A loop methionine marks one edge of the binding site on the target, a putative pre-16S rRNA nuclease from Bacteroidota. Beyond it lie a short strand and a largely helical surface.

Target sequence: MGRILSIDFGMKRSGLALSDPLKMIANGLDTVDSRELLDKVLELASSQDVETVVIGHPKRMSGEDSAIENNIQIFIQELRKKTDTLNVDRMDERFTSKLALDSMIRAGSTKKQRSDKGLIDKVSATLILQEYLNQDR

Starting 64-residue minibinder: QSRDRSFRYYRRALRRVRDNGGQRRLLREIIRDFQIFVILRGNGDDDDLDDVEEIMELIRRLLR

Predicted structure:
Amino acid sequence: MGRILSIDFGMKRSGLALSDPLKMIANGLDTVDSRELLDKVLELASSQDVETVVIGHPKRMSGEDSAIENNIQIFIQELRKKTDTLNVDRMDERFTSKLALDSMIRAGSTKKQRSDKGLIDKVSATLILQEYLNQDR
Amino acid sequence: QSRDRSFRYYRRALRRVRDNGGQRRLLREIIRDFQIFVILRGNGDDDDLDDVEEIMELIRRLLR
Repeated sequence: MGRILSIDFGMKRSGLALSDPLKMIANGLDTVDSRELLDKVLELASSQDVETVVIGHPKRMSGEDSAIENNIQIFIQELRKKTDTLNVDRMDERFTSKLALDSMIRAGSTKKQRSDKGLIDKVSATLILQEYLNQDR
Repeated sequence: QSRDRSFRYYRRALRRVRDNGGQRRLLREIIRDFQIFVILRGNGDDDDLDDVEEIMELIRRLLR
């Protein structure tokens, strides 16, 4: 019924992407401070008719990934306290950072853009979402 | 190299996929690259909005 919002969750920043209402195409949306993520997601859920939030699964290759996953679980718990109408789903994104950079190179990014962490996070969220959307096709 | 990406390039690439039987893997790669291209342009020229919508409509037809 509604749109799908993806989150590339990070300790400091989180990237966001939003689908069309027909759930065919992902569009990069924003990068926000992770401390503001809950309020942003609640705002988008209301204003953009979001039915499902997809959160990337962090890589399991470092202790940093354990801390990120712990914070994701806390985020989900806090989200559930504020609303019970959003579906939360997960997506395995083990090579998303590499795919993001490779995609930016193919699309003609500058060296400055490839070092822009906020831009990379937005690209990663878009790739997470498009992969999620592709599962139904 | 990839620095010559344009709306004309993506339109031509998608038409080639359409004319060659709609290869799903190639279509997905082109869509991915186009999505990132749009992100990299940011708040560009207002004329971009028509080009973006034209190409998105072509993508939607190929995904159906």

All structures and binding outcomes here are computed predictions, not measurements. The binder's second helix lays Q35, I36, I39 and L40 across the site, while its third helix meets target M24 and I25. Edited positions always belong to the binder, and the residues they touch belong to the target.

## Candidate 1

The edits are R to K at position 32, D to T at 33 and L to A at 40. R32 touches target L127, D33 pairs with R106, and L40 sits among A107, S109, Q113 and L119. Benchmarked against the starting design, this variant ranks far lower for predicted binding. No reliable pose emerges, plausibly because alanine cannot fill leucine's space and threonine cannot form a salt bridge.

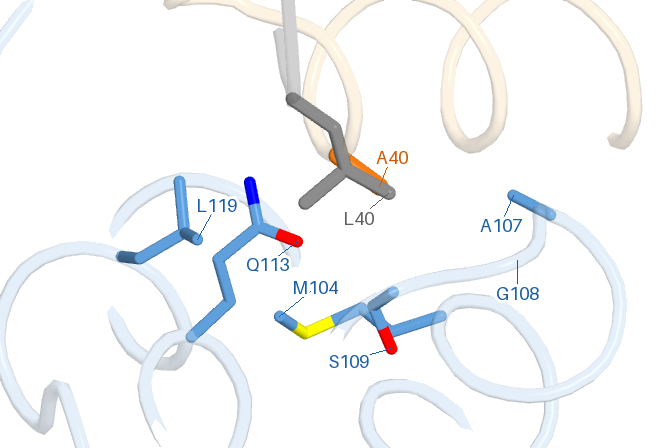
L to A at position 40 is shown near target A107, Q113 and L119, with the old side chain gray, the new one orange and target residues blue. Dashes in these pictures mark polar contacts in a single prediction; the description keeps to bonds found in a majority of the models.

## Candidate 2

Consider S to Q at position 2, R to D at 28, Q to N at 35 and I to L at 36. S2 grazes target R106, R28 hydrogen-bonds to the N134 and R137 backbone, Q35 bonds to A26 and Q130, and I36 contacts S103, M104, A107 and V123. Predicted affinity is lowered. L36 keeps those partners, but the shorter D28 and N35 lose hydrogen bonds and binder D33 loses its salt bridge, which may explain the decline.

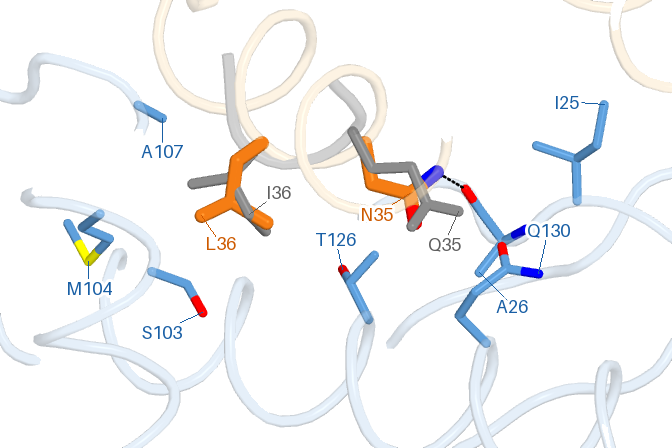
I to L at position 36 and Q to N at 35 appear with target A26, M104 and Q130.

## Candidate 3

This candidate changes R to Q at position 24, Q to H at 35 and L to I at 40. The originals lie by target R137, A26 and L119, respectively. Swapped into the starting design, the edits severely impair modeled binding. H35 lacks the backbone bond to A26 and I40 misses L119, suggesting that shape matters even between leucine and its isomer.

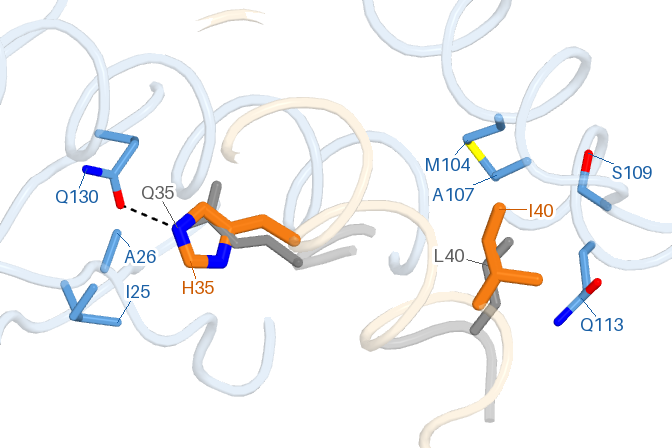
L to I at position 40 and Q to H at 35 appear with target A26, Q113 and Q130.

## Candidate 4

The edits are I to L at position 36, I to A at 39 and L to V at 63. Both isoleucines touch target V123, and L63 rests on M24. When these are introduced, predicted binding declines sharply. The binder finds no dependable placement, perhaps because A39 and V63 bury less nonpolar surface.

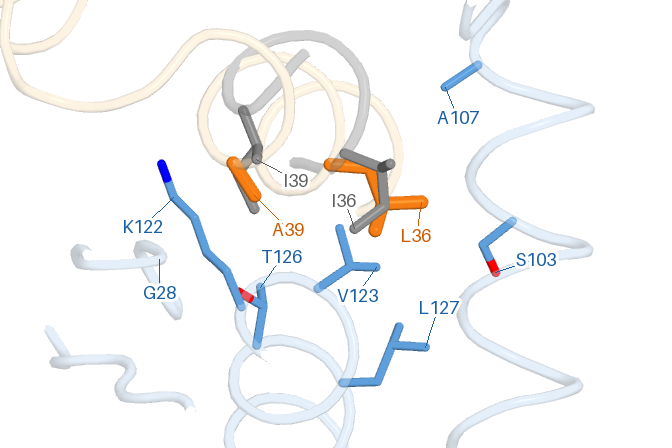
I to L at position 36 and I to A at 39 are drawn beside target A107, V123 and T126.

## Candidate 5

Here the edits are L to F at position 40, M to A at 56, L to A at 63 and R to K at 64. L40 reaches target L119, M56 covers I25, and the other two border M24. Model output: greatly impaired binding. The pose is uncertain; crowding at 40 and reduced cover of the target loop could both contribute.

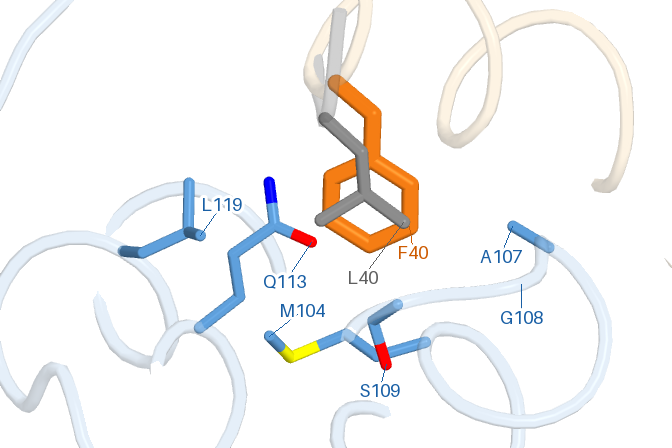
L to F at position 40 is shown among target M104, Q113 and L119.

## Candidate 6

This candidate combines R to E at position 24, I to Y at 39, L to M at 40 and L to S at 63. The originals neighbor target R137, V123, Q113 and M24, respectively. The predicted binding outlook is strongly negative. No convincing complex forms, possibly because tyrosine is too bulky and serine too small and polar.

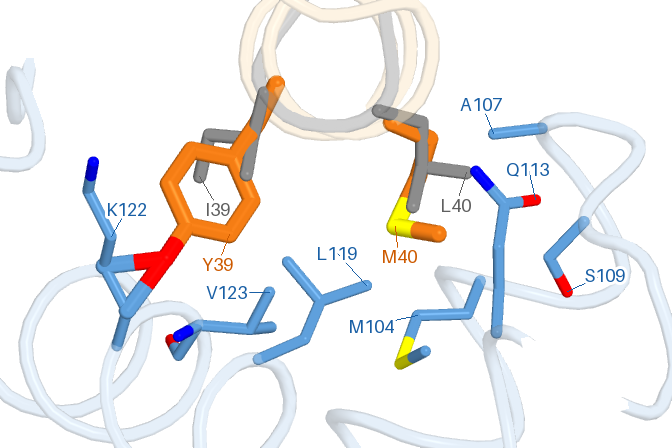
L to M at position 40 and I to Y at 39 appear with target Q113, L119 and V123.

## Candidate 7

The edits are R to M at position 28, I to V at 39 and L to I at 63. R28 bonds to the target backbone, I39 touches G28, V123 and T126, and L63 meets M24. Benchmarked against the starting design, the variant ranks lower for predicted binding. M28 loses the hydrogen bonds, V39 touches only K122, and binder Q35 leaves T126 and Q130, suggesting a less favorable seating of the helix.

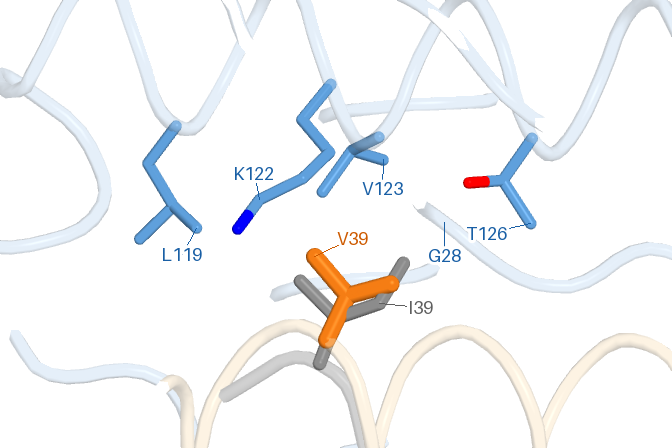
I to V at position 39 is drawn with target K122, V123 and T126.

## Candidate 8

Consider R to F at position 28, Q to V at 35, I to V at 36 and R to K at 60. R28 and Q35 supply hydrogen bonds, I36 lies between target M104 and V123, and R60 touches M24. Predicted affinity is raised, and all four edits carry forward in the best design so far.

F28 lies against target N134 and R137, V35 retains T126, V36 adds L127, and K60 adds I25. Binder I31 now meets Q130, although L40 loses L119. Close nonpolar fit apparently outweighs the lost hydrogen bonds, but no single edit can be credited.

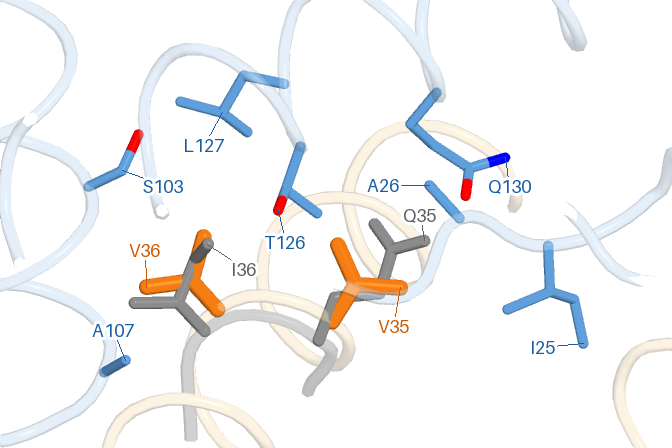
I to V at position 36 and Q to V at 35 appear with target A107, T126 and L127.

## Candidate 9

The edits are R to L at position 24, D to L at 33, L to Y at 63 and R to E at 64. R24 touches target R137, D33 pairs with R106, and the last two border M24. Swapped into the best design so far, they impair predicted binding. Y63 reaches R137, but L33 meets R106 without a complementary charge and binder K60 loses I25, both plausible costs.

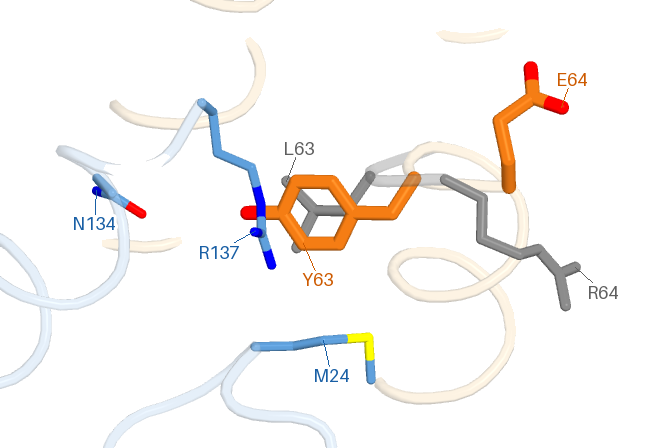
L to Y at position 63 and R to E at 64 are shown with target M24 and R137.

## Candidate 10

This candidate changes I to V at position 39, M to R at 56 and R to Q at 64. I39 contacts target K122, V123 and T126, M56 covers I25, and R64 grazes M24. When these edits enter the best design so far, predicted binding improves, and all three are kept.

V39 holds the same partners, while R56 keeps I25 and hydrogen-bonds to N27. Binder V35 gains Q130 and L40 regains L119. Arginine's long stem and polar tip may suit this junction of loop and strand. Valine at 39 also appears in the lower-ranked candidate 7, so its own contribution is unclear.

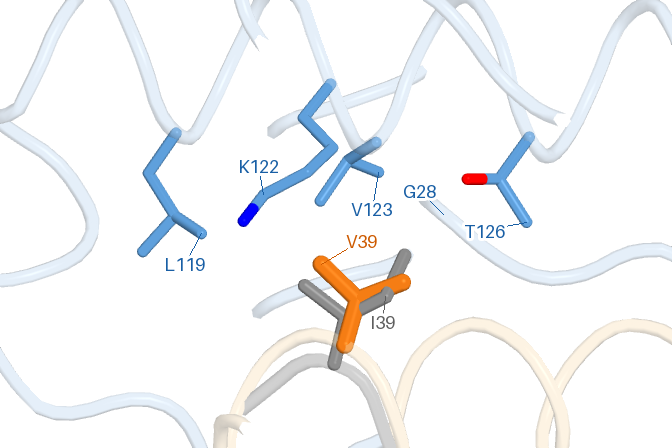
I to V at position 39 appears beside target L119, K122, V123 and T126.

## Candidate 11

The edits are R to Q at position 15, E to A at 29 and I to V at 31. Only I31 has a steady partner, target Q130. Model output: essentially unaltered binding, so candidate 10 remains the best design so far. V31 still reaches Q130 and the other two stay off the interface, which probably explains the tolerance.

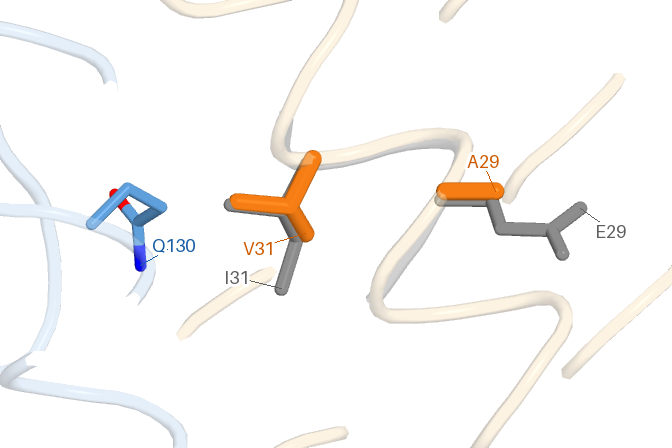
I to V at position 31 and E to A at 29 are drawn with target Q130.

## Candidate 12

I to V at position 31, beside target Q130, now accompanies F to L at 7 and D to Q at 51, both without lasting target contacts. The predicted binding outlook is roughly neutral, and the edits are not kept. V31 again preserves its contact, while a new one between binder K60 and target D20 brings no evident benefit.

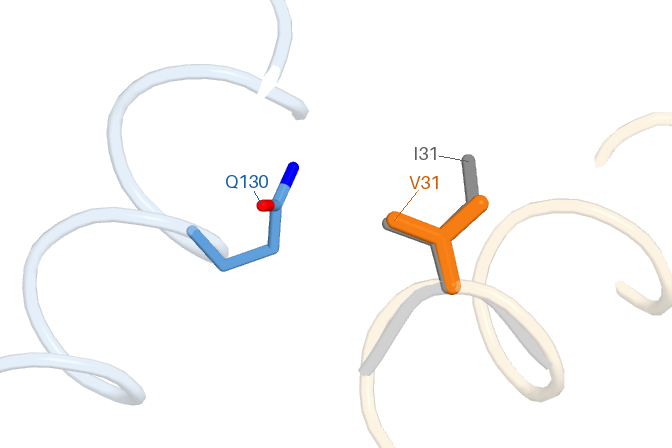
I to V at position 31 is shown against target Q130.

## Candidate 13

The edits are S to T at position 2, S to F at 6 and R to A at 8. None of these N-terminal residues steadily touches the target. Benchmarked against the best design so far, the variant ranks about equally for predicted binding and is set aside. F6 gains target A107 and G108 while binder R5 loses R106 and A107, possibly an even trade.

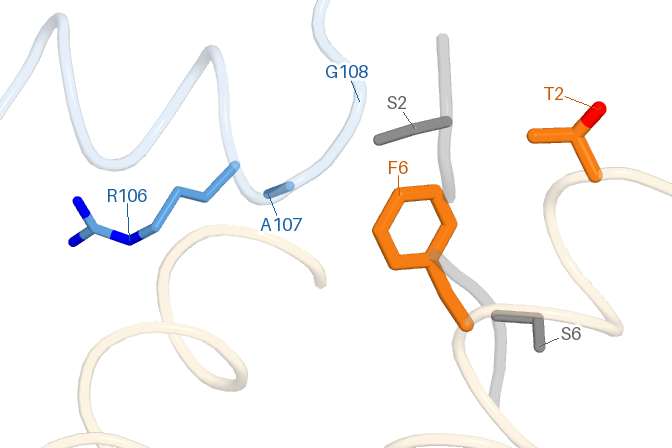
S to F at position 6 and S to T at 2 appear with target R106, A107 and G108.

## Candidate 14

Consider Y to W at position 10, V to L at 35 and V to F at 36. Y10 grazes target A107, V35 meets T126 and Q130, and V36 nestles among M104, V123 and L127. Predicted affinity is greatly lowered. No trustworthy pose results, perhaps because larger side chains hold the second helix off the target.

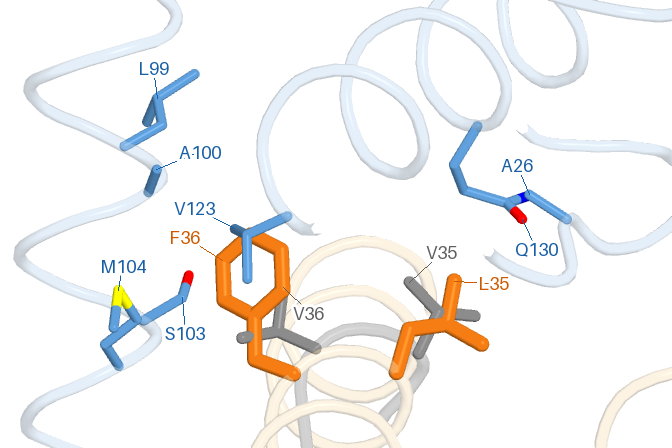
V to F at position 36 and V to L at 35 are drawn with target M104, V123 and Q130.

## Candidate 15

The edits are R to K at position 24, F to L at 28, F to P at 37 and L to I at 63. F28 covers target N134 and R137, L63 meets M24, and R24 and F37 make only glancing contact. Swapped into the best design so far, they severely impair modeled binding. The pose is unresolved; proline, which disrupts helical hydrogen bonding, may distort the second helix.

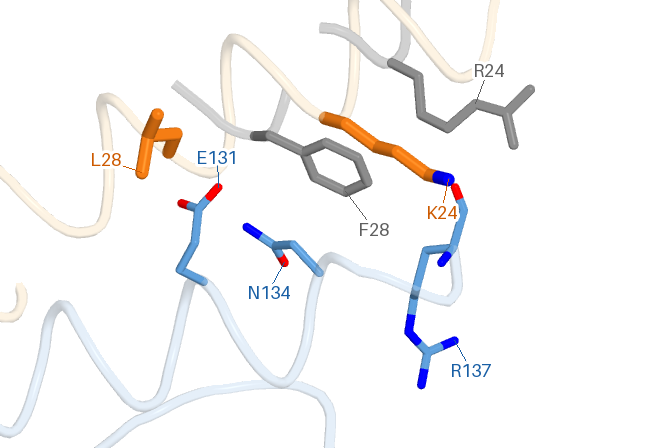
R to K at position 24 and F to L at 28 are overlaid on the earlier design's pose near target N134 and R137.

## Candidate 16

This candidate changes R to V at position 5, V to H at 39 and L to Y at 63. R5 bonds to the target R106 backbone, V39 contacts K122, V123 and T126, and L63 touches M24. When these are introduced, predicted binding declines steeply. V5 disengages and Y63 keeps M24. H39 adds a hydrogen bond to T126, but burying a larger, polar ring may cost more than that returns.

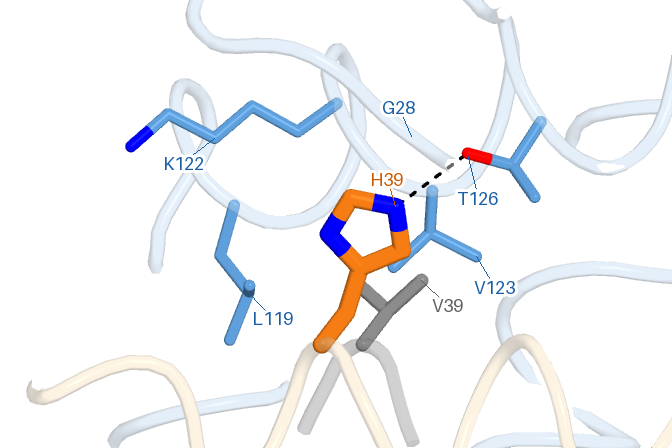
V to H at position 39 appears among target G28, K122, V123 and T126.

## Candidate 17

The edits are R to W at position 5, V to N at 35, K to D at 60 and Q to V at 64. R5 bonds to target R106, V35 meets T126 and Q130, K60 spans M24 and I25, and Q64 grazes M24. Model output: greatly impaired binding. W5 loses the backbone bond, N35 bonds to Q130 but leaves T126, and D60 misses I25. Binder R32 also loses a salt bridge to target E131, so several losses probably add up.

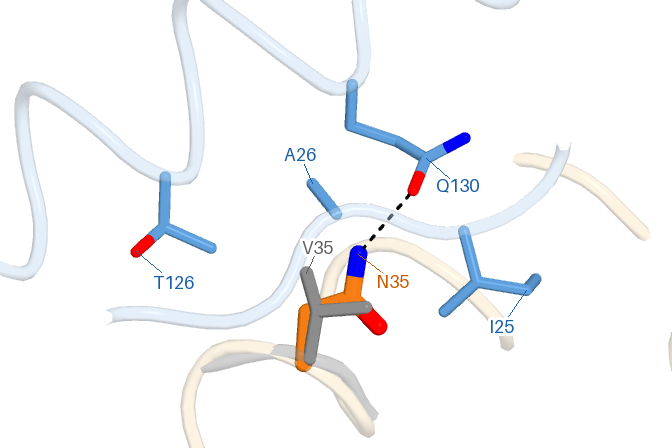
V to N at position 35 is shown with target A26, T126 and Q130.

## Candidate 18

Here the edits are F to L at position 28, V to M at 36 and L to E at 63, whose target partners include R137, M104 and M24, respectively. The predicted binding outlook is strongly negative. L28 loses R137, M36 loses M104, and E63 places a charge beside nonpolar M24. Binder R5 and V39 also shed contacts, suggesting a poorer overall fit.

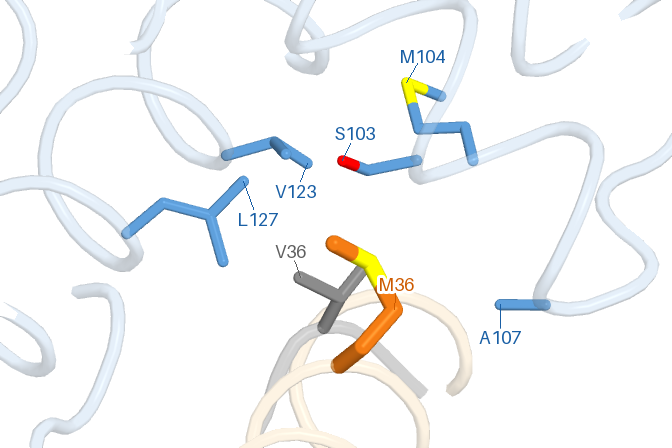
V to M at position 36 is drawn among target S103, M104, V123 and L127.

## Candidate 19

The edits are R to Q at position 24, F to Y at 28 and L to N at 40. The first two lie by target R137, while L40 contacts M104, A107, S109, Q113 and L119. Benchmarked against the best design so far, the variant ranks far lower for predicted binding. It has no reliable pose, plausibly because asparagine is too polar for leucine's pocket.

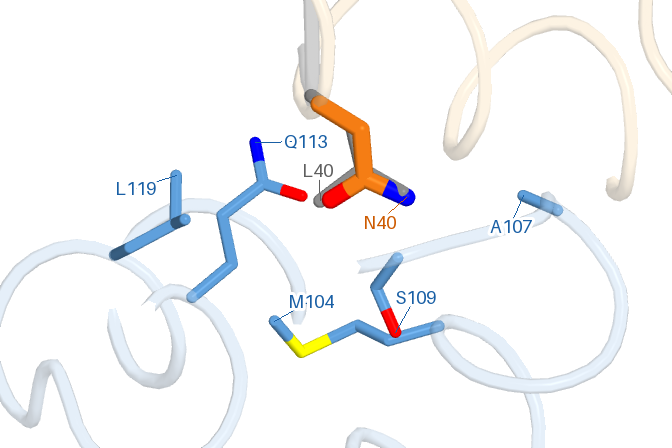
L to N at position 40 is overlaid on the earlier design's pose near target M104, Q113 and L119.

## Overall best design

Candidate 10 is the overall best, with better predicted binding than the start and a confidently modeled interface. It carries F28, V35, V36 and K60 from candidate 8, plus V39, R56 and Q64.

Final sequence: QSRDRSFRYYRRALRRVRDNGGQRRLLFEIIRDFVVFVVLRGNGDDDDLDDVEEIRELIKRLLQ

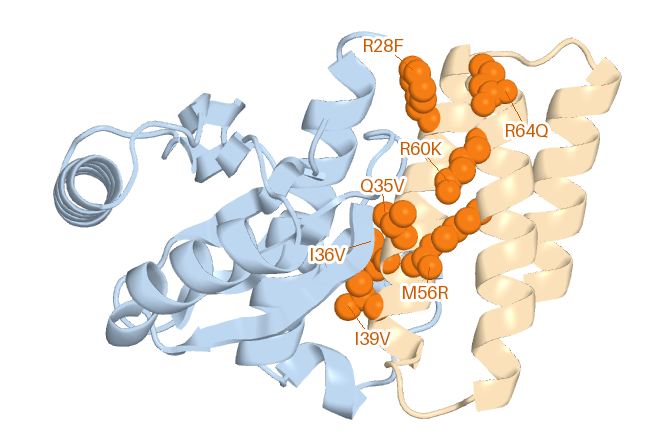
The final complex is shown with the target pale blue, the binder pale orange and side chains that differ from the start as orange spheres.

Because edits always come in groups, preferences at single positions are inferences. The predictions favor an intact second helix with compact nonpolar side chains: valines at 35, 36 and 39 along target V123, T126 and L127, and leucine at 40 between M104, Q113 and L119. Around this core, they favor phenylalanine at 28 against target N134 and R137, with binder D33 and R32 complementing the charges of target R106 and E131. On the third helix, R56, I59, K60 and L63 supply hydrocarbon surface for target M24 and I25, and R56 adds a hydrogen bond to N27.

Position 31 accepts isoleucine or valine, and several positions off the interface tolerate change. The predictions disfavor designs that put bulky or polar groups in place of the three valines, replace L40 or L63, remove the charge at 33, or introduce proline into the second helix.